An arginine flanked by leucine and alanine sat amid the loops that formed this binding site, on a pentapeptide repeat-containing protein from the Terrabacteria group. The binder was an antibody Fv. Plausible as they may seem, the structures and binding effects here were all computed, never measured.

Target: MTKKLKDKDLRATDFRGAYLIAADMRNTDLRAVNFIGADLRDTDFSGANLSTSMYLTQMQINSAKGDVKTLLPSHIQRPSHWIN

Starting Fv: VH: EVQLQESGPSLVKPSQTLSLTCSVTGDSINLYAWSWIRKFPGNKLEYMGYILNRGSTLYHPSLKSRISITRDTSKNQYYLQLNSVTTEDTATYYCARGSSKYWGQGTSVTVSS VL: DIVLTQSPATLSVTPGDSVSLSCRASQSIGNYLHWYQQKSHESPRLLIKYASTLVSGIPSRFSGSGSGTDFTLSINSVETEDFGMYFCQQDETLLLTFGGGTKLEIK

In silico complex, binder last:
């Protein structure tokens, strides 16, 4: 089942260990969100603000979708497969 | 559509504990942060604190010794307790979701002997 | 704590006037500044998010500008329904803060 969270204000939400596979998180405010242990495979972060998300790993982001508008924490490199 | 509704006493005596309930409909409190905000006479707003979707809390430092925010997920409600109130705690109290796009109607509380 | 200083405290105008309300932050908050309107006996209503983005359903006579520490809410041609309190609010930090408010009242 795909979670539909597009356009939501999720600032500071605790997503530790969350099952977010293929979730629609486009245009969400995800600042200060805790993603430790979350499964983000195919999660769509297009337009999302992850700039201060906590415990986000490169491997989690590499497994997700996003676009040029996605804001990422400074320690995370934008995956090359994110086009547009 | 999410709706929030405050309930509780309108009059509390000094030194007692103010207890308020926020009843949430249209969304589960197992998502988002859920906050309490108050408006003083003179129209000043103060963000009191919040409870996260899994129960962790953050409180305004000036209130930290007196405030408690708790929840009951089975009732989809969250609560404010403010201990040792004084007349300076007289205010309209609001519950709100997230960065405060969704607010309750507010409940007026007077602290008076 | 981030302090938001709003000025003026009260602004008396005639319907049809255009006005600007100021909010100044004690430190840089980027564009994480939001504007609310609160009319008598109502809950606050979000007008502008992220300094300049007009919320869906809000009349286009409202606009916001600024970044960093200095922010402005503008109302072109004030209507009678616009009188009330206006608050700025920052969420750059986990502990949210509000400005002291500007009362917009009829002259």
């Amino acid at each position: 089942m795909t979670k539909k969270l597009k356009d939501k204000d999720l600032r500071a939400t605790d997503f530790r260990g969350a099952y977010l596979i293929a979730a629609d998180m486009r245009n969400t405010d995800l600042r200060a969100v805790n993603f430790i242990g979350a499964d983000l495979r195919d999660t769509d972060f297009s337009g999302a603000n992850l700039s201060t998300s906590m415990y986000l790993t490169q491997m989690q982001i590499n497994s997700a979708k996003g676009d040029v508008k996605t804001l990422l924490p400074s320690h995370i490199q934008r995956p090359s497969h994110w086009i547009n | 559509e999410v709706q929030l509704q405050e309930s509780g006493p309108s009059l509390v005596k000094p030194s007692q504990t103010l207890s308020l309930t926020c009843s949430v409909t249209g969304d589960s409190i197992n998502l988002y942060a859920w906050s309490w905000i108050r408006k003083f006479p003179g129209n000043k707003l103060e963000y009191m604190g919040y409870i996260l979707n899994r129960g962790s809390t953050l409180y305004h430092p000036s209130l930290k010794s007196r405030i408690s925010i708790t929840r009951d997920t089975s009732k989809n409600q969250y609560y404010l307790q403010l201990n040792s109130v004084t007349t300076e705690d007289t205010a309209t109290y609001y519950c709100a979701r997230g960065s405060s796009k969704y607010w309750g109607q507010g409940t007026s509380v007077t602290v008076s002997s | 704590d981030i302090v938001l200083t709003q000025s003026p405290a009260t602004l008396s105008v005639t319907p049809g006037d255009s006005v600007s309300l100021s909010c100044r932050a004690s430190q840089s908050i980027g564009n994480y500044l939001h504007w609310y309107q609160q009319k008598s006996h109502e809950s606050p209503r979000l007008l502008i998010k992220y300094a300049s983005t007009l919320v869906s359903g809000i009349p286009s006579r409202f606009s916001g500008s600024g970044s960093g520490t200095d922010f402005t809410l503008s109302i072109n041609s004030v209507e009678t329904e616009d009188f009330g309190m206006y608050f700025c609010q920052q969420d750059e930090t986990l502990l949210l803060t509000f400005g002291g408010g500007t009362k917009l009242e009829i002259k």

Heavy and light chain residues carry the prefixes H: and L:, and target residues have none. Numbering runs sequentially along each chain, not by an antibody scheme.

## Trial 1: H:Arg54

H:Arg54→His replaced a CDR-H2 residue that lay against Asp14 and hydrogen-bonded to the backbone of Arg16, despite their like charges. Predicted affinity following the swap turned out much lower. The variant could not be placed reliably on the target. Histidine may have been too short to span this patch.

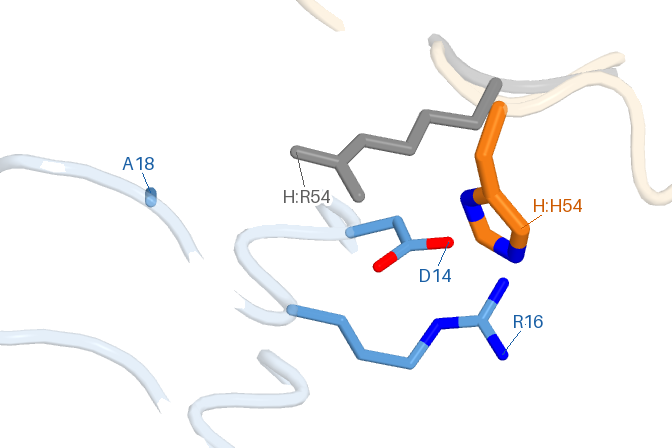
H:Arg54→His, overlaid on the earlier pose near Asp14, Arg16 and Ala18, with the old side chain gray, the new one orange and target residues blue. Only one of the repeated predictions is pictured each time, with dashes for its possible hydrogen bonds; a bond that most other predictions lack is treated as absent in the text.

## Trial 2: H:Ser100 and L:Val55

H:Ser100→Leu in CDR-H3 and L:Val55→Gln in CDR-L2 changed residues with no lasting hold on the target. For this variant, predicted affinity improved, and it became the running best. Neither new residue engaged the target, but L:Lys49 gained a salt bridge to Asp9, while H:Ser99 went from hydrogen-bonding to Asp9 to resting against it. The benefit was probably indirect and could not be assigned to either swap.

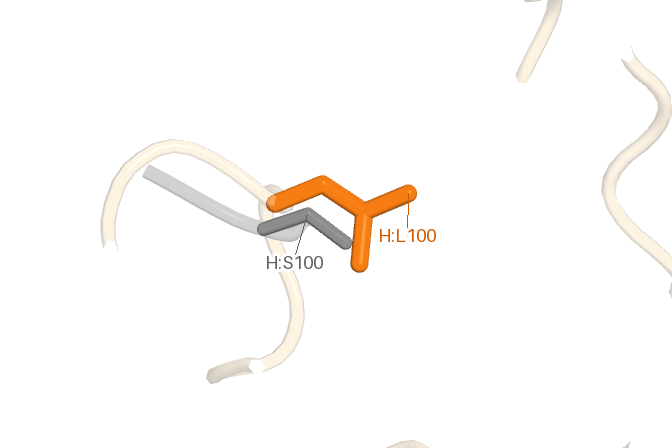
H:Ser100→Leu, with no target residue near enough to draw.

## Trial 3: H:Leu52

H:Leu52→Asn altered a CDR-H2 side chain that rested on Ala12. Here the computed verdict was favorable, and the swap was carried forward. The asparagine hydrogen-bonded to the backbone of Ala12, and H:Tyr50 came into contact with that residue. A small amide likely suited the exposed backbone better than a hydrocarbon did.

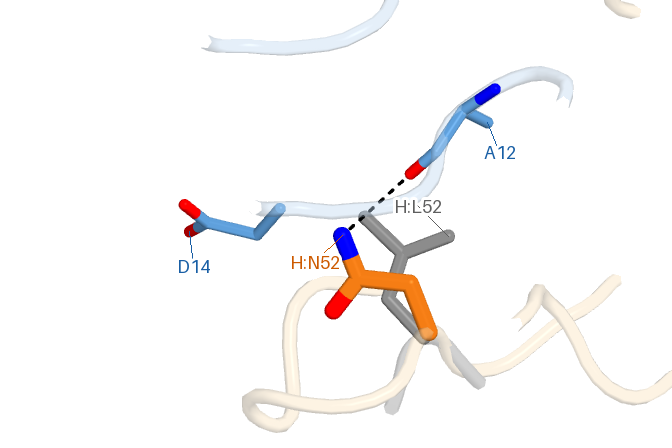
H:Leu52→Asn beside Ala12 and Asp14.

## Trial 4: H:Arg54 and H:Ser99

H:Arg54→Tyr was paired with H:Ser99→His in CDR-H3. The arginine had covered Asp14 and Arg16 and bonded to the latter's backbone, and the serine had touched Asp9. Modelled affinity came out about unchanged, so the running best stood. Tyrosine covered the same residues without the backbone bond or the charge repulsion, and histidine hydrogen-bonded to Asp9. Gains and losses may have cancelled.

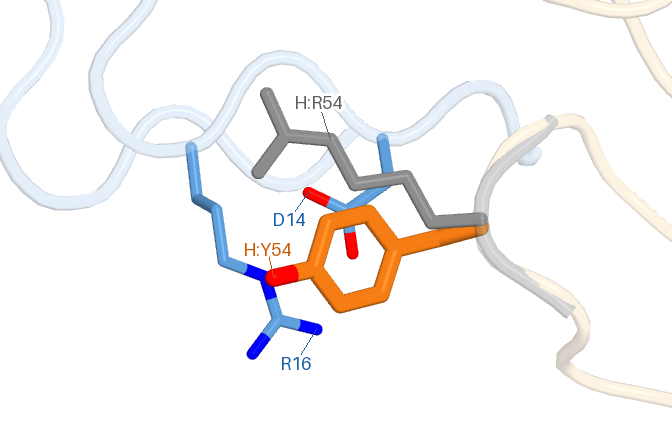
H:Arg54→Tyr beside Asp14 and Arg16.

## Trial 5: L:Tyr32 and L:Asp91

L:Tyr32→Phe changed a CDR-L1 residue that leaned on Arg31 and hydrogen-bonded to Asn49. L:Asp91→Pro changed a CDR-L3 residue salt-bridged to Arg11 and Arg31. The pair's predicted affinity declined steeply. Phenylalanine touched Leu71 instead, and proline kept contact only with Arg31. The bonds from L:Lys49 to Asp9 and L:Tyr50 to Asp29 also went. Removing an acid from between two arginines was a likely cost, though the swaps were not separated.

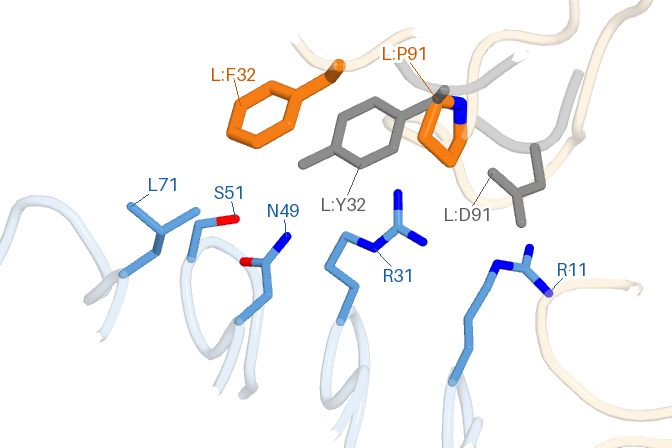
L:Asp91→Pro and L:Tyr32→Phe among Arg11, Arg31, Asn49 and Leu71.

## Trial 6: H:Ala33 and L:Leu94

H:Ala33→Leu in CDR-H1 came with L:Leu94→Ile in CDR-L3. Both old residues only grazed the target around Arg11 and Ala12. The modelled verdict on binding was unfavorable. The new leucine pressed on Arg11 and Ala12, while the isoleucine stayed marginal. H:Tyr32 lost Asp9 and Thr13, and H:Tyr50 lost Ala12, suggesting that leucine's shape displaced useful neighbours.

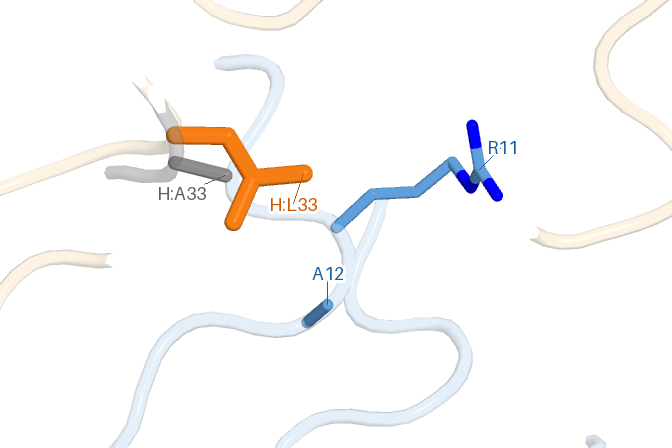
H:Ala33→Leu beside Arg11 and Ala12.

## Trial 7: H:Ser99 and L:Asp91

H:Ser99→Gln and L:Asp91→Tyr replaced the serine touching Asp9 and the acid bridging Arg11 and Arg31. Expected affinity turned out far lower. Glutamine added a backbone bond to Asp9, and tyrosine kept the backbone bonds to both arginines but could form no salt bridge. L:Glu92 paired with Arg31 instead, while L:Lys49 and L:Tyr50 lost their partners. Backbone bonds apparently could not stand in for the charge.

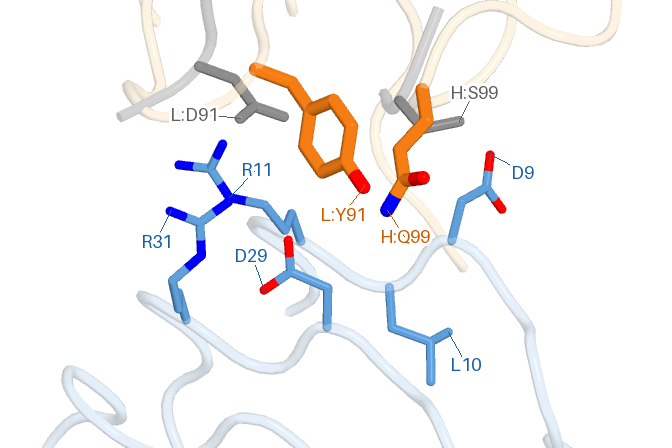
L:Asp91→Tyr and H:Ser99→Gln near Asp9, Arg11 and Arg31.

## Trial 8: H:Tyr32 and L:Leu94

H:Tyr32→Leu was combined with L:Leu94→Gln. The CDR-H1 tyrosine lay along Lys8, Asp9 and Leu10, hydrogen-bonding to Lys8 and, through its backbone, to Thr13. The light chain leucine skimmed Arg11, Ala12 and Ala32. For this variant, computed affinity fell sharply. H:Leu32 reached only Leu10, the glutamine found no stable partner, and H:Arg97 ended up near the like-charged Lys8. Leucine probably could not cover the stretch that the ring had.

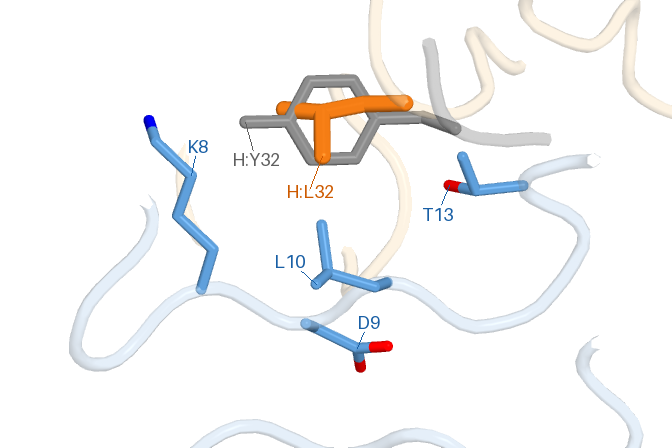
H:Tyr32→Leu alongside Lys8, Asp9, Leu10 and Thr13.

## Trial 9: H:Tyr32 and L:Thr93

H:Tyr32→Leu again removed the ring lying along Lys8 to Leu10, now with L:Thr93→Ser at a CDR-L3 position whose backbone bonded to Arg11. The predicted verdict was unfavorable. Serine preserved that bond, but H:Leu32 touched only Leu10, and H:Leu31 lost its own contact there. This pointed to the missing ring as the likelier cause.

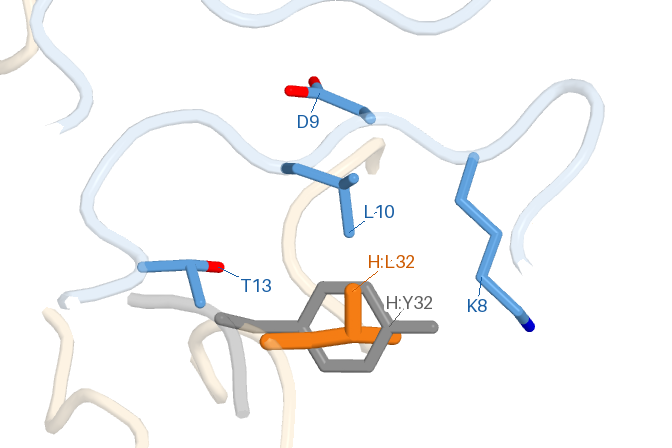
H:Tyr32→Leu, as modelled in this pairing, near Lys8, Asp9, Leu10 and Thr13.

## Trial 10: H:Tyr32 and L:Lys49

H:Tyr32→Ile replaced the same ring, and L:Lys49→Arg changed the framework residue salt-bridged to Asp9. Affinity following these swaps was predicted to be much lower. Isoleucine reached only Leu10, and arginine merely brushed Asp9 and Asp29. Keeping the positive charge did not keep the salt bridge, so both swaps may have loosened the hold on Asp9.

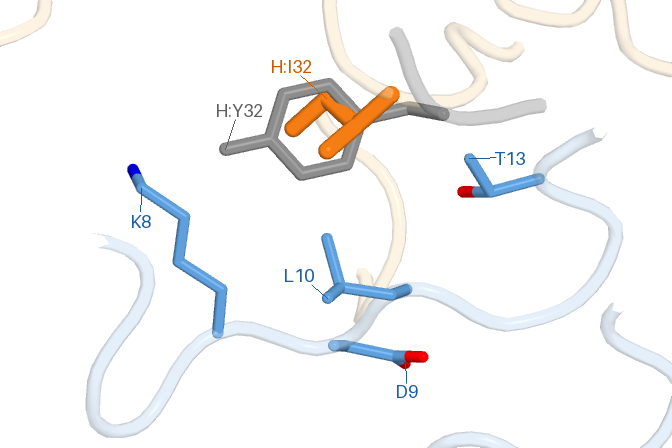
H:Tyr32→Ile near Lys8, Asp9, Leu10 and Thr13.

## Trial 11: L:Tyr32

L:Tyr32→Ala trimmed the ring that leaned on Arg31 and bonded to Asn49. The variant's modelled affinity declined. Alanine scarcely reached Arg31, and the Asn49 bond vanished. A new hydrogen bond from L:Tyr50 to Arg31 seemingly did not make up for the lost side chain.

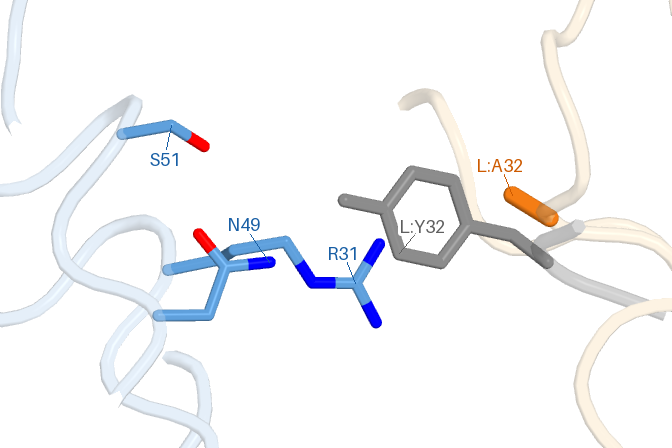
L:Tyr32→Ala near Arg31, Asn49 and Ser51.

## Trial 12: H:Asn52 and L:Leu94

H:Asn52→Trp replaced the amide bonded to the Ala12 backbone, and L:Leu94→Asp replaced a leucine in faint contact with Arg11, Ala12 and Ala32. The computed verdict was strongly unfavorable. No trustworthy binding arrangement emerged, so contacts offered no explanation. Tryptophan may have been too large, or the acid poorly placed.

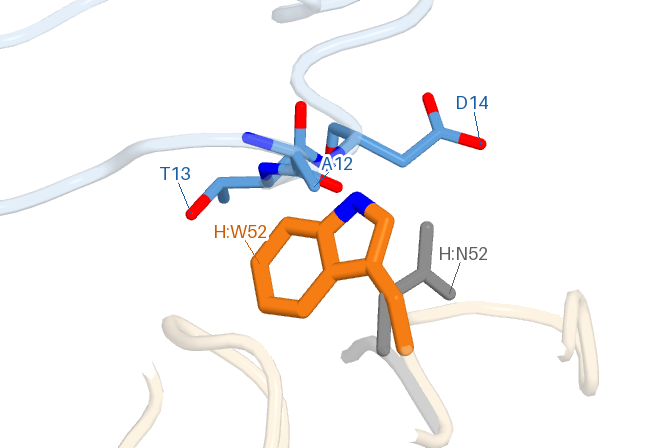
H:Asn52→Trp, overlaid on the earlier pose near Ala12, Thr13 and Asp14.

## Trial 13: H:Ala33 and L:Leu96

H:Ala33→Ile was paired with L:Leu96→Asp in CDR-L3. The alanine had skimmed Arg11 to Thr13, and the leucine only just reached Arg11. Predicted affinity turned out higher, and both swaps joined the running best. Isoleucine settled on Ala12, and the aspartate formed a salt bridge with Arg11. Together these apparently outweighed the loss of the H:Tyr50 and H:Asn52 contacts with Ala12, and of the L:Asp91 backbone bond to Arg11. Neither swap was tried alone.

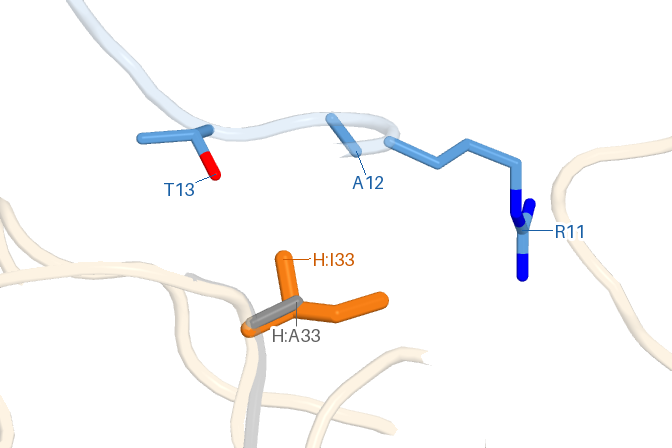
H:Ala33→Ile beside Arg11, Ala12 and Thr13.

## Trial 14: H:Tyr32

H:Tyr32→Phe removed just the hydroxyl from the ring that lay along Lys8 to Leu10 and hydrogen-bonded to Lys8. Expected affinity held about steady, and the tyrosine stayed. Phenylalanine lost the Lys8 bond but kept the packing and the backbone bond to Thr13. Set against the leucine and isoleucine variants, this suggested that the ring mattered more than its hydroxyl.

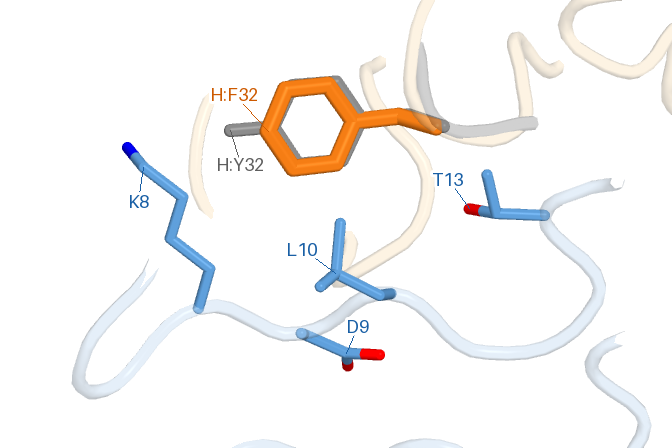
H:Tyr32→Phe alongside Lys8, Asp9, Leu10 and Thr13.

## Trial 15: H:Ile33 and L:Asp96

H:Ile33→Trp and L:Asp96→Tyr replaced the residues resting on Ala12 and salt-bridged to Arg11, respectively. The modelled verdict was heavily unfavorable. Tryptophan spread from Asp9 to Ala12, but tyrosine hardly met Arg11, and L:Thr93 lost its backbone bond there. Broader contact apparently could not repay a weaker hold on the arginine, and crowding may have contributed.

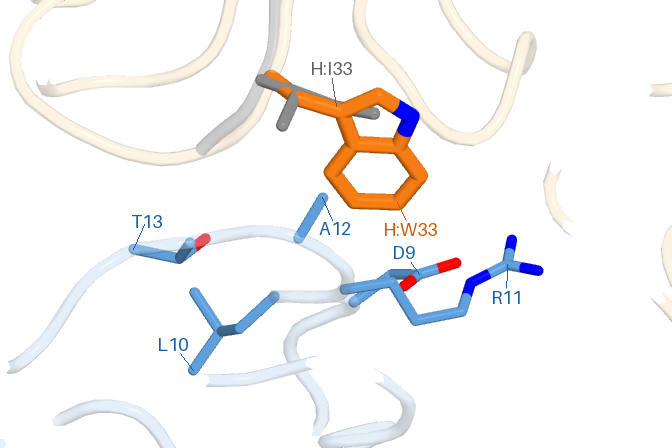
H:Ile33→Trp beside target residues Asp9 through Thr13.

## Trial 16: H:Ser99 and L:Leu94

H:Ser99→His changed the serine touching Asp9, and L:Leu94→Phe enlarged the leucine on the fringe of Arg11, Ala12 and Ala32. Computed affinity came out lower. Histidine bonded to Asp9 and reached Asp29, while phenylalanine lay against Arg11, Arg31 and Ala32. However, H:Tyr32 lost Asp9 and L:Thr93 lost Arg11. With so much contact gained, the reason for the drop was unclear.

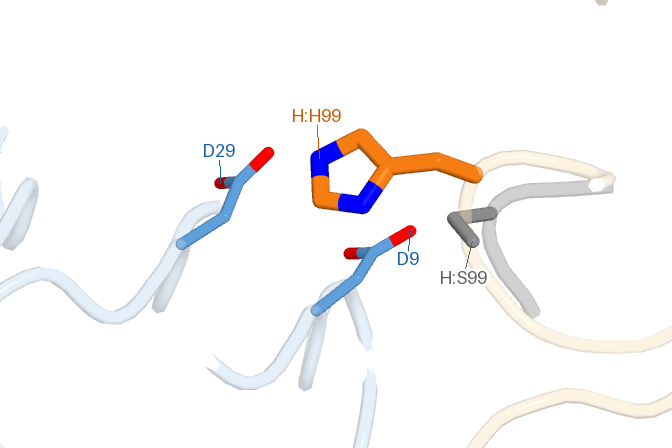
H:Ser99→His near Asp9 and Asp29.

## Trial 17: H:Ser99 and L:Asp91

H:Ser99→Phe and L:Asp91→Ser replaced the serine against Asp9 and the acid paired with Arg11 and Arg31. For this variant, predicted affinity declined greatly. Phenylalanine still touched Asp9, but H:Tyr32 lost Asp9 and Thr13, and L:Ser91 kept only a backbone bond to Arg31. As with proline and tyrosine, the missing salt bridges were the likeliest cause.

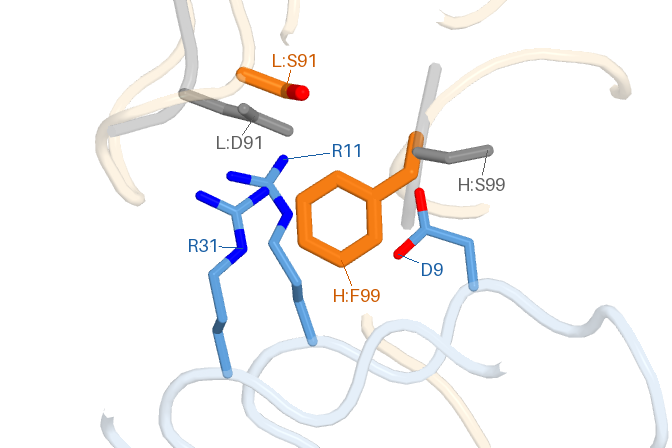
L:Asp91→Ser and H:Ser99→Phe near Asp9, Arg11 and Arg31.

## The overall best and what the target favored

The best design came from trial 13 and carried H:Ala33→Ile, H:Leu52→Asn, H:Ser100→Leu, L:Val55→Gln and L:Leu96→Asp. It was predicted to bind far better than the start, with a confidently modelled interface.

Final Fv: VH: EVQLQESGPSLVKPSQTLSLTCSVTGDSINLYIWSWIRKFPGNKLEYMGYINNRGSTLYHPSLKSRISITRDTSKNQYYLQLNSVTTEDTATYYCARGSLKYWGQGTSVTVSS VL: DIVLTQSPATLSVTPGDSVSLSCRASQSIGNYLHWYQQKSHESPRLLIKYASTLQSGIPSRFSGSGSGTDFTLSINSVETEDFGMYFCQQDETLLDTFGGGTKLEIK

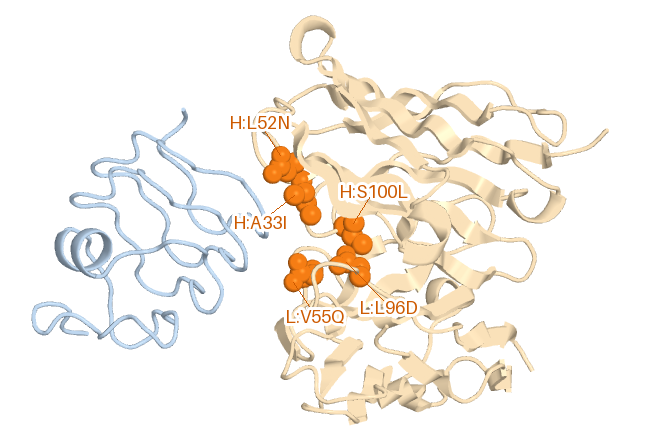
The final complex, with the target pale blue, the binder pale orange and side chains that differ from the start as orange spheres.

The predictions favored acids facing the target's arginines, with L:Asp91 bridging Arg11 and Arg31 and L:Asp96 also meeting Arg11. They favored an aromatic ring at H:32 along Lys8 to Leu10, with the hydroxyl optional, and tyrosine at L:32 against Arg31 and Asn49. Near Ala12, the preferred combination was isoleucine at H:33 and a small polar residue at H:52. Position H:54 seemed to need reach across Asp14 and Arg16, which arginine or possibly tyrosine supplied. H:Leu31 on Leu10 and Phe15, H:Asn53 on Asp14 and L:Tyr50 on Asp29 completed the interface but were never varied.

The predictions argued against neutralizing L:91, putting an aliphatic side chain at H:32, trimming L:32 or placing histidine at H:54. Variants with tryptophan at H:33 or H:52, or any replacement of L:Leu94, also fared worse, though always alongside another swap. Added bulk was a poor trade wherever it came at the expense of the charge pairs or the ring contacts.